Designing a minibinder against a gp53-like domain

The starting design is a 67-residue minibinder whose two helices lie across a largely hydrophobic, strand-rich face of its target, a gp53-like domain-containing protein from Pectobacterium cacticida.

Target sequence: MAKQRCSITTVNVGFGKVRLQENGYQKLPSGLVIQWGIVENVSFSNRQQNITFPISFPTAVVFVRPTILGNIDLVDDTASIECYSMTTSGFVAYNIGDRNPASYMWMAMGY

Starting binder sequence: VELSERDAAELDEASEELFEAVLRLNASSSRGAQYEFDRAFVRWRDVVLRLLRDLRRAERRERRRRQ

The two are predicted to dock like this:
């Protein structure tokens, strides 16, 4: 019987690797790592939500950018999500808006 | 479902451009560095989101064929 693996794609190019999922990562041959996630179960508490990276960065996290996903014509009192703090294992998303978004995306990069 | 060579190359290129834009932004907060970052980020994001949609569509086709 044939095995079916449709949800996860791993590509090895030299030292590179990609996990293509909603919460996934890409390791570049240089040793750089980019990670991303889509948060659909928004659960801010005291304006904060802890996000765990798909993998821990081996050395350092350099940059984290949360962003609103989708184009709903909701105005300036919708959620605005920022990175409050970050470690090699995750970050704290901080909602500075008046309402929680339905979902949001984040990107993180490091090595 | 496999990631095509074209799609893998497109993602690699977008990711490398984004990382270079971040490095320049960290070294200088100039208007040019911010513009380059915004452009690279939107391009990278759009590639990732498209590839995820293509994967989900392929998974739905596979499920229907098995039923």
């Amino acid at each position: 019987m044939a095995k079916q693996r449709c949800s996860i794609t791993t590509v090895n190019v030299g030292f590179g690797k990609v996990r293509l999922q909603e919460n996934g990562y890409q390791k570049l041959p240089s040793g750089l790592v980019i990670q991303w996630g889509i948060v659909e179960n928004v659960s801010f508490s005291n304006r904060q939500q802890n996000i765990t990276f798909p993998i821990s960065f081996p050395t350092a996290v350099v940059f984290v950018r949360p962003t609103i996903l989708g184009n709903i014509d909701l105005v300036d009192d919708t959620a605005s999500i920022e990175c409050y703090s970050m470690t090699t294992s995750g970050f704290v998303a901080y909602n500075i808006g008046d309402r929680n978004p339905a979902s949001y995306m984040w990107m993180a990069m490091g090595y | 479902v496999e990631l095509s060579e074209r799609d893998a190359a497109e993602l690699d290129e977008a990711s490398e451009e984004l990382f270079e834009a971040v490095l320049r932004l960290n070294a200088s907060s100039s208007r040019g560095a911010q513009y380059e970052f915004d452009r690279a980020f939107v391009r990278w994001r759009d590639v990732v989101l498209r590839l995820l949609r293509d994967l989900r569509r392929a998974e739905r086709r596979e499920r229907r064929r098995r039923q």

The binder's first helix runs past target Q26, L28, L32, F63 and M109. Its second covers target R65, M107, M105 and W36 and reaches L20, Q21 and E22. All structures and outcomes here are computed, and none has been checked by experiment.

Each mutant carries one swap and is compared with the parent, the leading design at that point. Target residues are always labelled as such; all others are the binder's.

1. Q: R45, in the second helix, rests against target M105. What does R45F do? A: The mutant is predicted to bind far more weakly and is dropped. It cannot be placed reliably on the target, so the reason stays open.

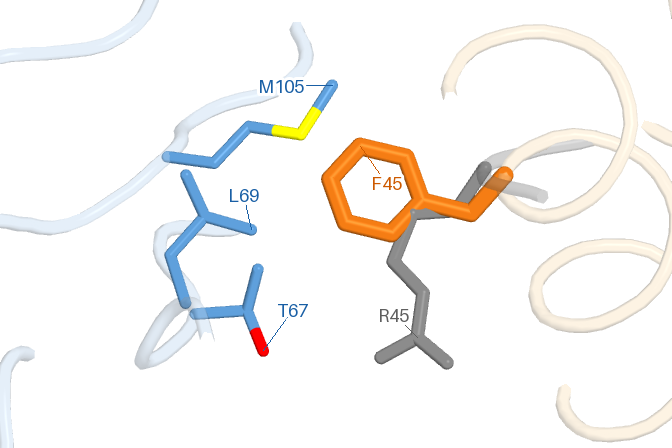
R45F laid onto the parent's pose near target T67, L69 and M105, with the old side chain gray, the new one orange and target residues blue. Throughout, dashed lines are the polar contacts of just the one model drawn; the description keeps to bonds found in a majority of the models.

2. Q: L3, in the N-terminal loop, touches target V11. How does L3M fare? A: Predicted affinity is higher, and this mutant becomes the parent. M3 meets target V18 instead, perhaps because its longer, flexible chain reaches hydrophobic surface more easily.

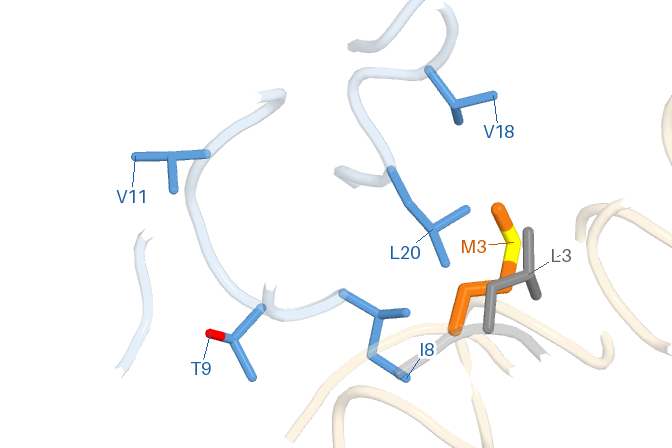
L3M with target V11, V18 and L20.

3. Q: L18, in the first helix, lies against target M107 and M109. What follows from L18P? A: The modelled interaction gets much weaker, and leucine stays. P18 only grazes those methionines. Proline also lacks the backbone NH that a helix uses for hydrogen bonding, so both packing and helix probably suffer.

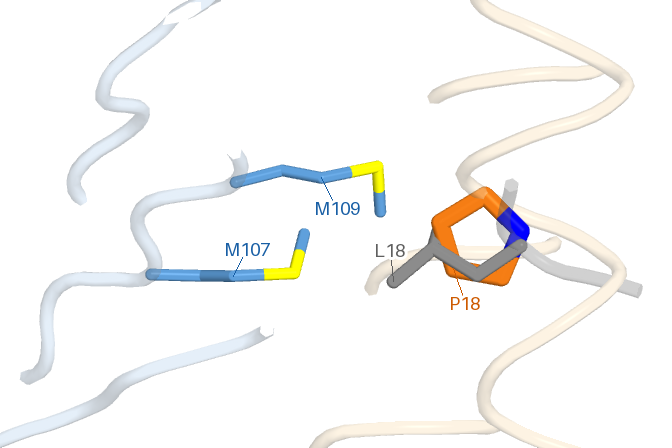
L18P with target M107 and M109.

4. Q: E59, late in the second helix, has no lasting target contact in this parent. What about E59L? A: It scores about level with the parent and is not kept. L59 finds no stable partner either, which may explain the indifference, although L18 loses target M107 and F19 loses target M109.

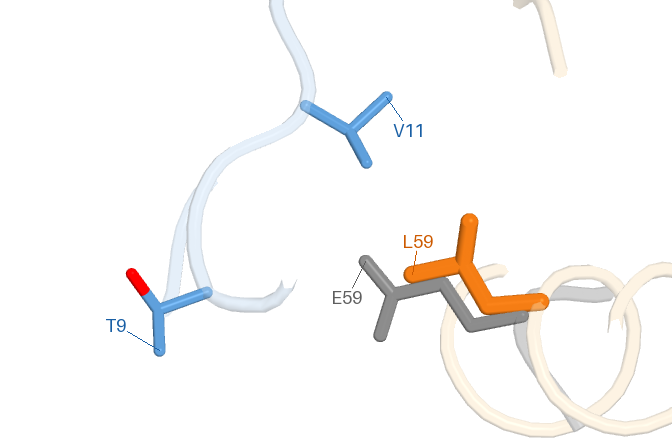
E59L with target T9 and V11.

5. Q: What happens when R45, the neighbour of target M105, undergoes the swap R45N? A: This is predicted to weaken binding greatly, so arginine remains. N45 merely brushes target T67 and M105, while L18 loses target M107 and F41 loses target T67. Arginine's long, flexible stem may provide a fit that neither short asparagine nor rigid phenylalanine can copy.

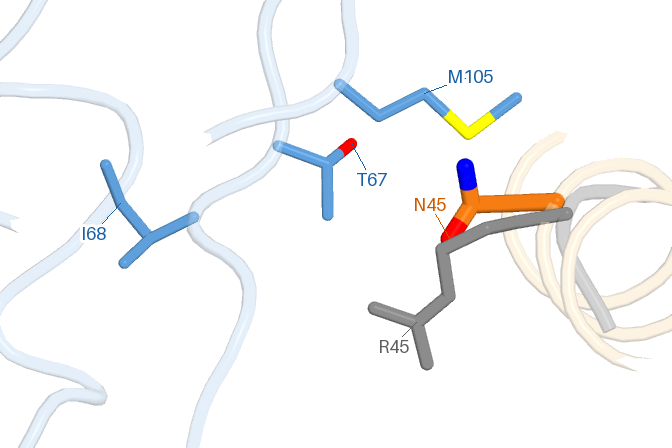
R45N with target T67, I68 and M105.

6. Q: F19, in the first helix, contacts target L32 and M109. What is the effect of F19D? A: Predicted affinity is far lower, and the swap is discarded. The binder settles differently, with D19 against target L28, P29 and S30, hydrogen bonding to the serine. R56 gains a salt bridge to target E40, but M3 and L11 lose target V18. A charge is probably unwelcome on the hydrophobic patch, and the new polar contacts do not compensate.

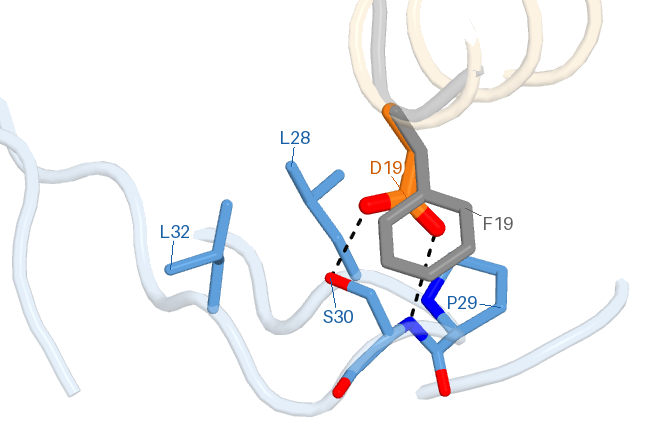
F19D with target L28, P29, S30 and L32, the old binder laid onto the new pose.

7. Q: D38, in the second helix, only skims target R65. How does D38L compare? A: It scores far below the parent and is set aside. L38 faintly touches target I72, and L18 loses target M107. Such light contacts hardly explain the drop, though aspartate may offer a useful opposite charge near the arginine.

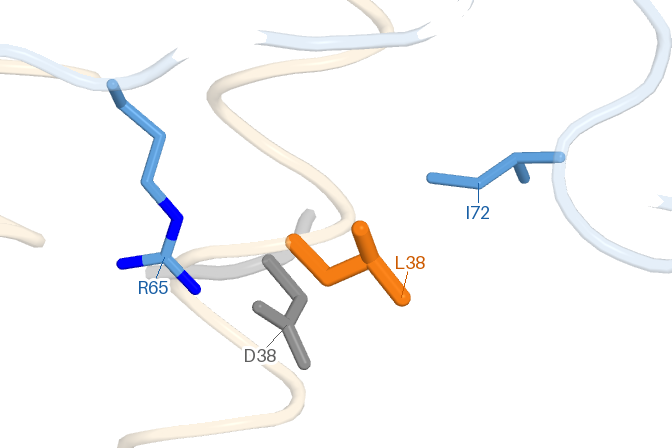
D38L with target R65 and I72.

8. Q: L52, in the second helix, nestles against target L20, Q21 and E22. What comes of L52F? A: The mutant is predicted to bind much more weakly, and the parent stands. F52 keeps target Q21 and E22 but loses L20 there, and M3 parts from target V18. The flat ring seems a poor match for a site that fits leucine.

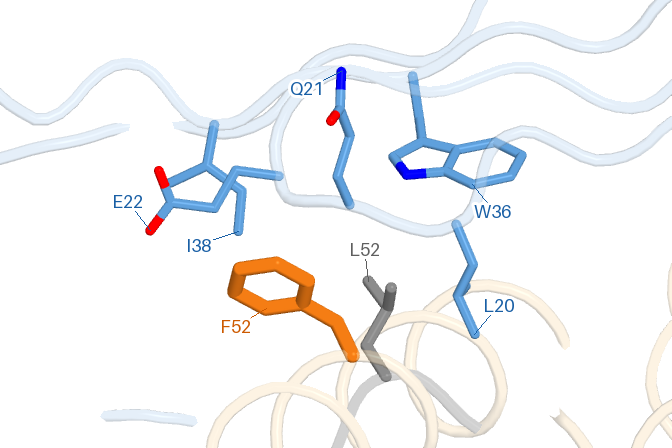
L52F with target L20, Q21, E22, W36 and I38.

9. Q: F37, in the second helix, leans on target F63 and R65. What does F37L change? A: Predicted affinity is essentially unchanged, and the parent is retained. L37 holds target F63 but not R65, suggesting that hydrophobic cover of the target's ring is what matters here.

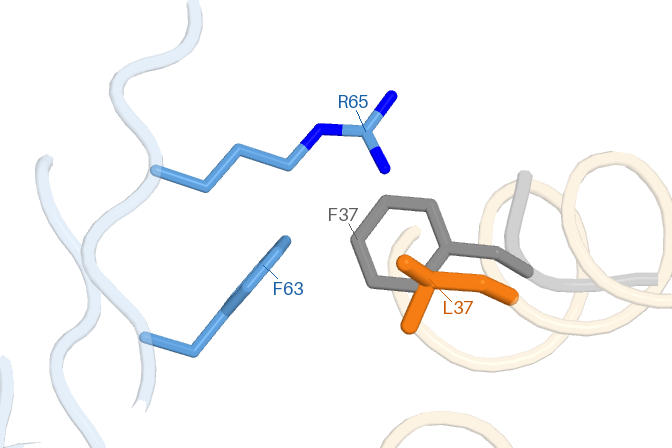
F37L with target F63 and R65.

10. Q: S15, in the first helix, hydrogen bonds to target Q26 and touches target L28. Where does S15A lead? A: The modelled interaction gets far weaker, so serine stays. A15 still touches target L28 but cannot make the bond. W44 gains a bond to target Q26, yet L11, F19 and V22 lose target V18, M109 and F63, respectively. The hydroxyl probably helps hold the whole helix in position.

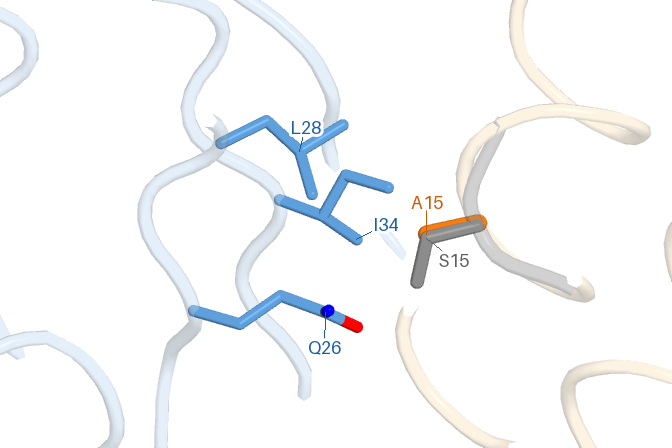
S15A with target Q26, L28 and I34, the old binder laid onto the new pose.

11. Q: L55, in the second helix, sits against target L20. What results from L55V? A: Predicted binding holds about steady, and the swap is not adopted. V55 still reaches target L20, so a smaller aliphatic group appears sufficient.

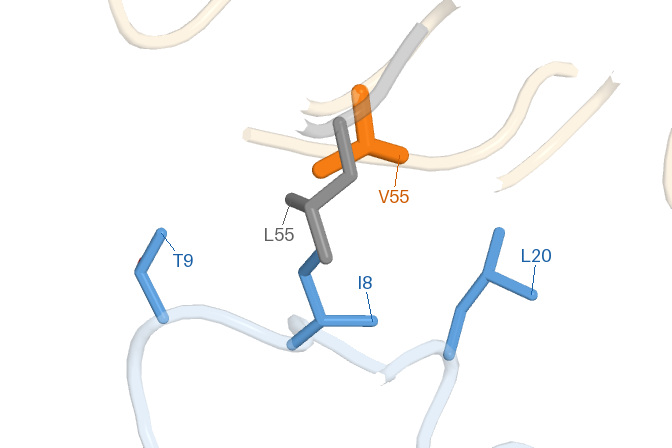
L55V with target I8, T9 and L20.

12. Q: And what if L55, beside target L20, is changed by L55W? A: This mutant scores below the parent and is left behind. W55 touches target L20 and Q21, but M3 loses target V18 and F19 loses target M109. Since valine suffices, the extra bulk may simply disturb the fit elsewhere.

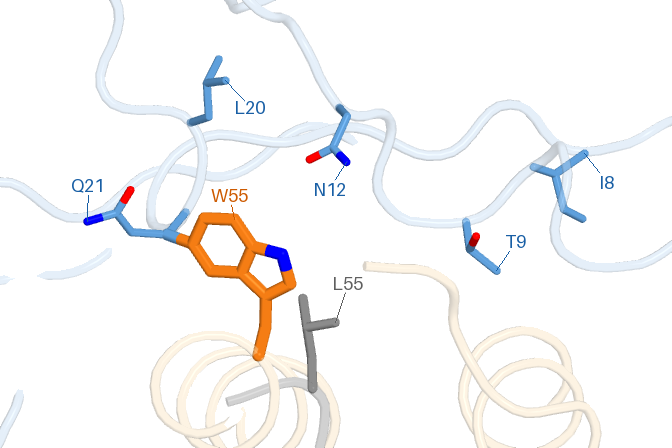
L55W with target I8, T9, L20 and Q21.

13. Q: F41, in the second helix, spans target R65, T67 and M107. How does F41N turn out? A: It is predicted to weaken binding, and phenylalanine is kept. N41 makes only glancing contact with target R65 and M107. A small amide presumably cannot cover the surface that the ring does.

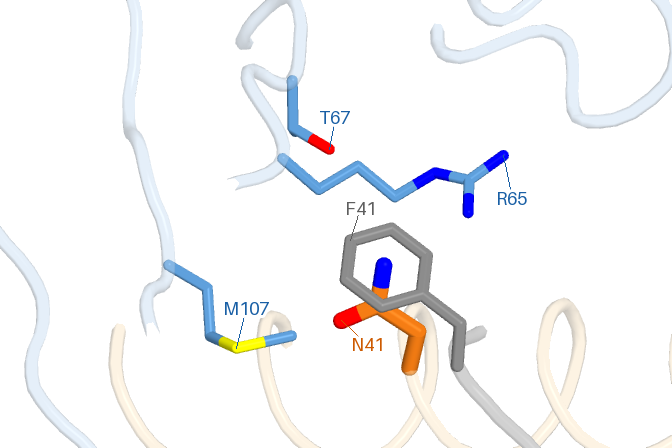
F41N with target R65, T67 and M107.

14. Q: N26, late in the first helix, lightly brushes target V62. What does N26L bring? A: The mutant is predicted to bind more tightly and takes over as parent, carrying M3 and L26. L26 settles against target F63, and F41 picks up target P66. Leucine likely suits this hydrophobic edge better than a polar amide.

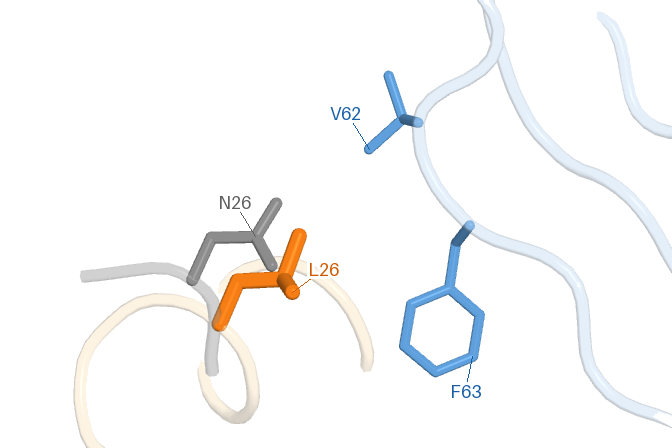
N26L with target V62 and F63.

15. Q: With L52 still against target L20, Q21 and E22, what does L52Y do? A: Predicted affinity falls steeply, and leucine remains. Y52 meets target L20, Q21 and I38 and hydrogen bonds to target E40, but the binder moves. M3, L26 and F41 lose target V18, F63 and P66, respectively. The ring apparently fits only at the expense of distant contacts.

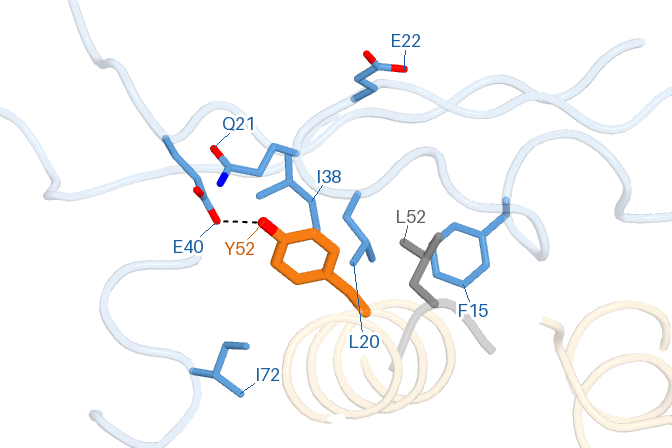
L52Y with target L20, Q21, E22, I38 and E40.

16. Q: How does L52M fare at that same site by target L20, Q21 and E22? A: It scores well below the parent and is dropped. M52 keeps the same partners, while F41 loses target P66, R45 loses target T67 and V48 loses target M105. The local contacts do not explain the outcome, but alongside the aromatic swaps it suggests a need for leucine's branched shape.

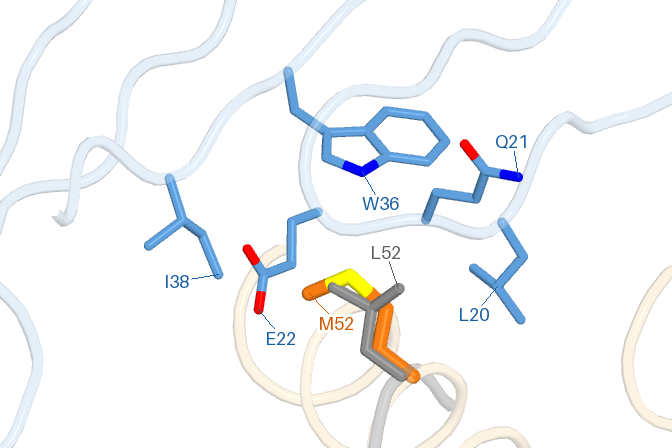
L52M with target L20, Q21, E22, W36 and I38.

17. Q: F19 lies against target L32 and M109. What is the outcome of F19A? A: The modelled interaction gets stronger, making this the new parent. A19 keeps only target M109, and L26 gains target V62, although M3 loses target V18 and F41 loses target P66. A small, helix-friendly residue may let the helix seat better. F19D therefore probably suffered from its charge rather than the missing ring.

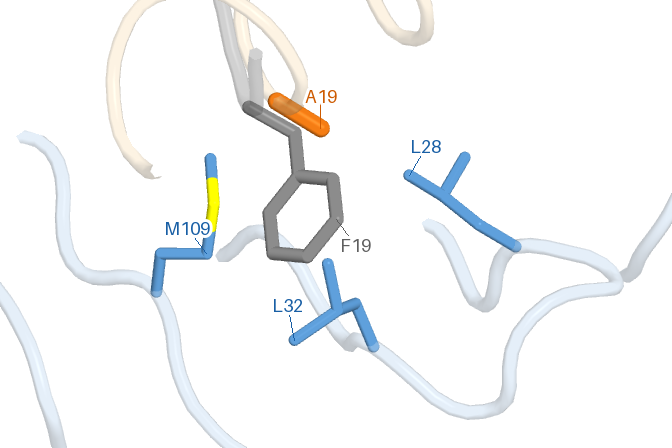
F19A with target L28, L32 and M109.

The best design overall combines L3M, N26L and F19A. It is predicted to bind far more tightly than the start, with a confidently modelled interface in which M3 now rests on target L20.

Final binder sequence: VEMSERDAAELDEASEELAEAVLRLLASSSRGAQYEFDRAFVRWRDVVLRLLRDLRRAERRERRRRQ

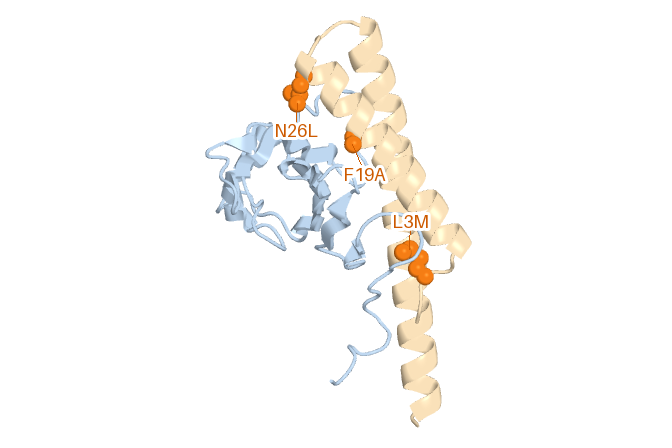
The final complex, with the target pale blue, the binder pale orange and side chains that differ from the start as orange spheres.

What does this target want? The predictions favor hydrophobic cover along both helices, held in place by hydrogen bonds to target Q26 from S15 and the untested D12. On the first helix they favor leucine at 18 against target M107 and M109, alanine at 19, and leucine at 26 against target V62 and F63. In the N-terminal loop, methionine is preferred to leucine at 3.

On the second helix they favor phenylalanine at 41 across target R65, T67 and M107, and specifically leucine at 52 by target L20, Q21 and E22. D38 and R45 are worth keeping despite their modest contacts. W44 and V48 cover target W36 and M105 but were never varied. Position 37 accepts phenylalanine or leucine, 55 leucine or valine, and 59 glutamate or leucine.

The predictions argue against proline at 18, a negative charge at 19, removing the hydroxyl at 15, a small polar residue at 41, and large rings at 45, 52 or 55. A new hydrogen bond is a poor trade when it comes with the binder shifting off its hydrophobic contacts.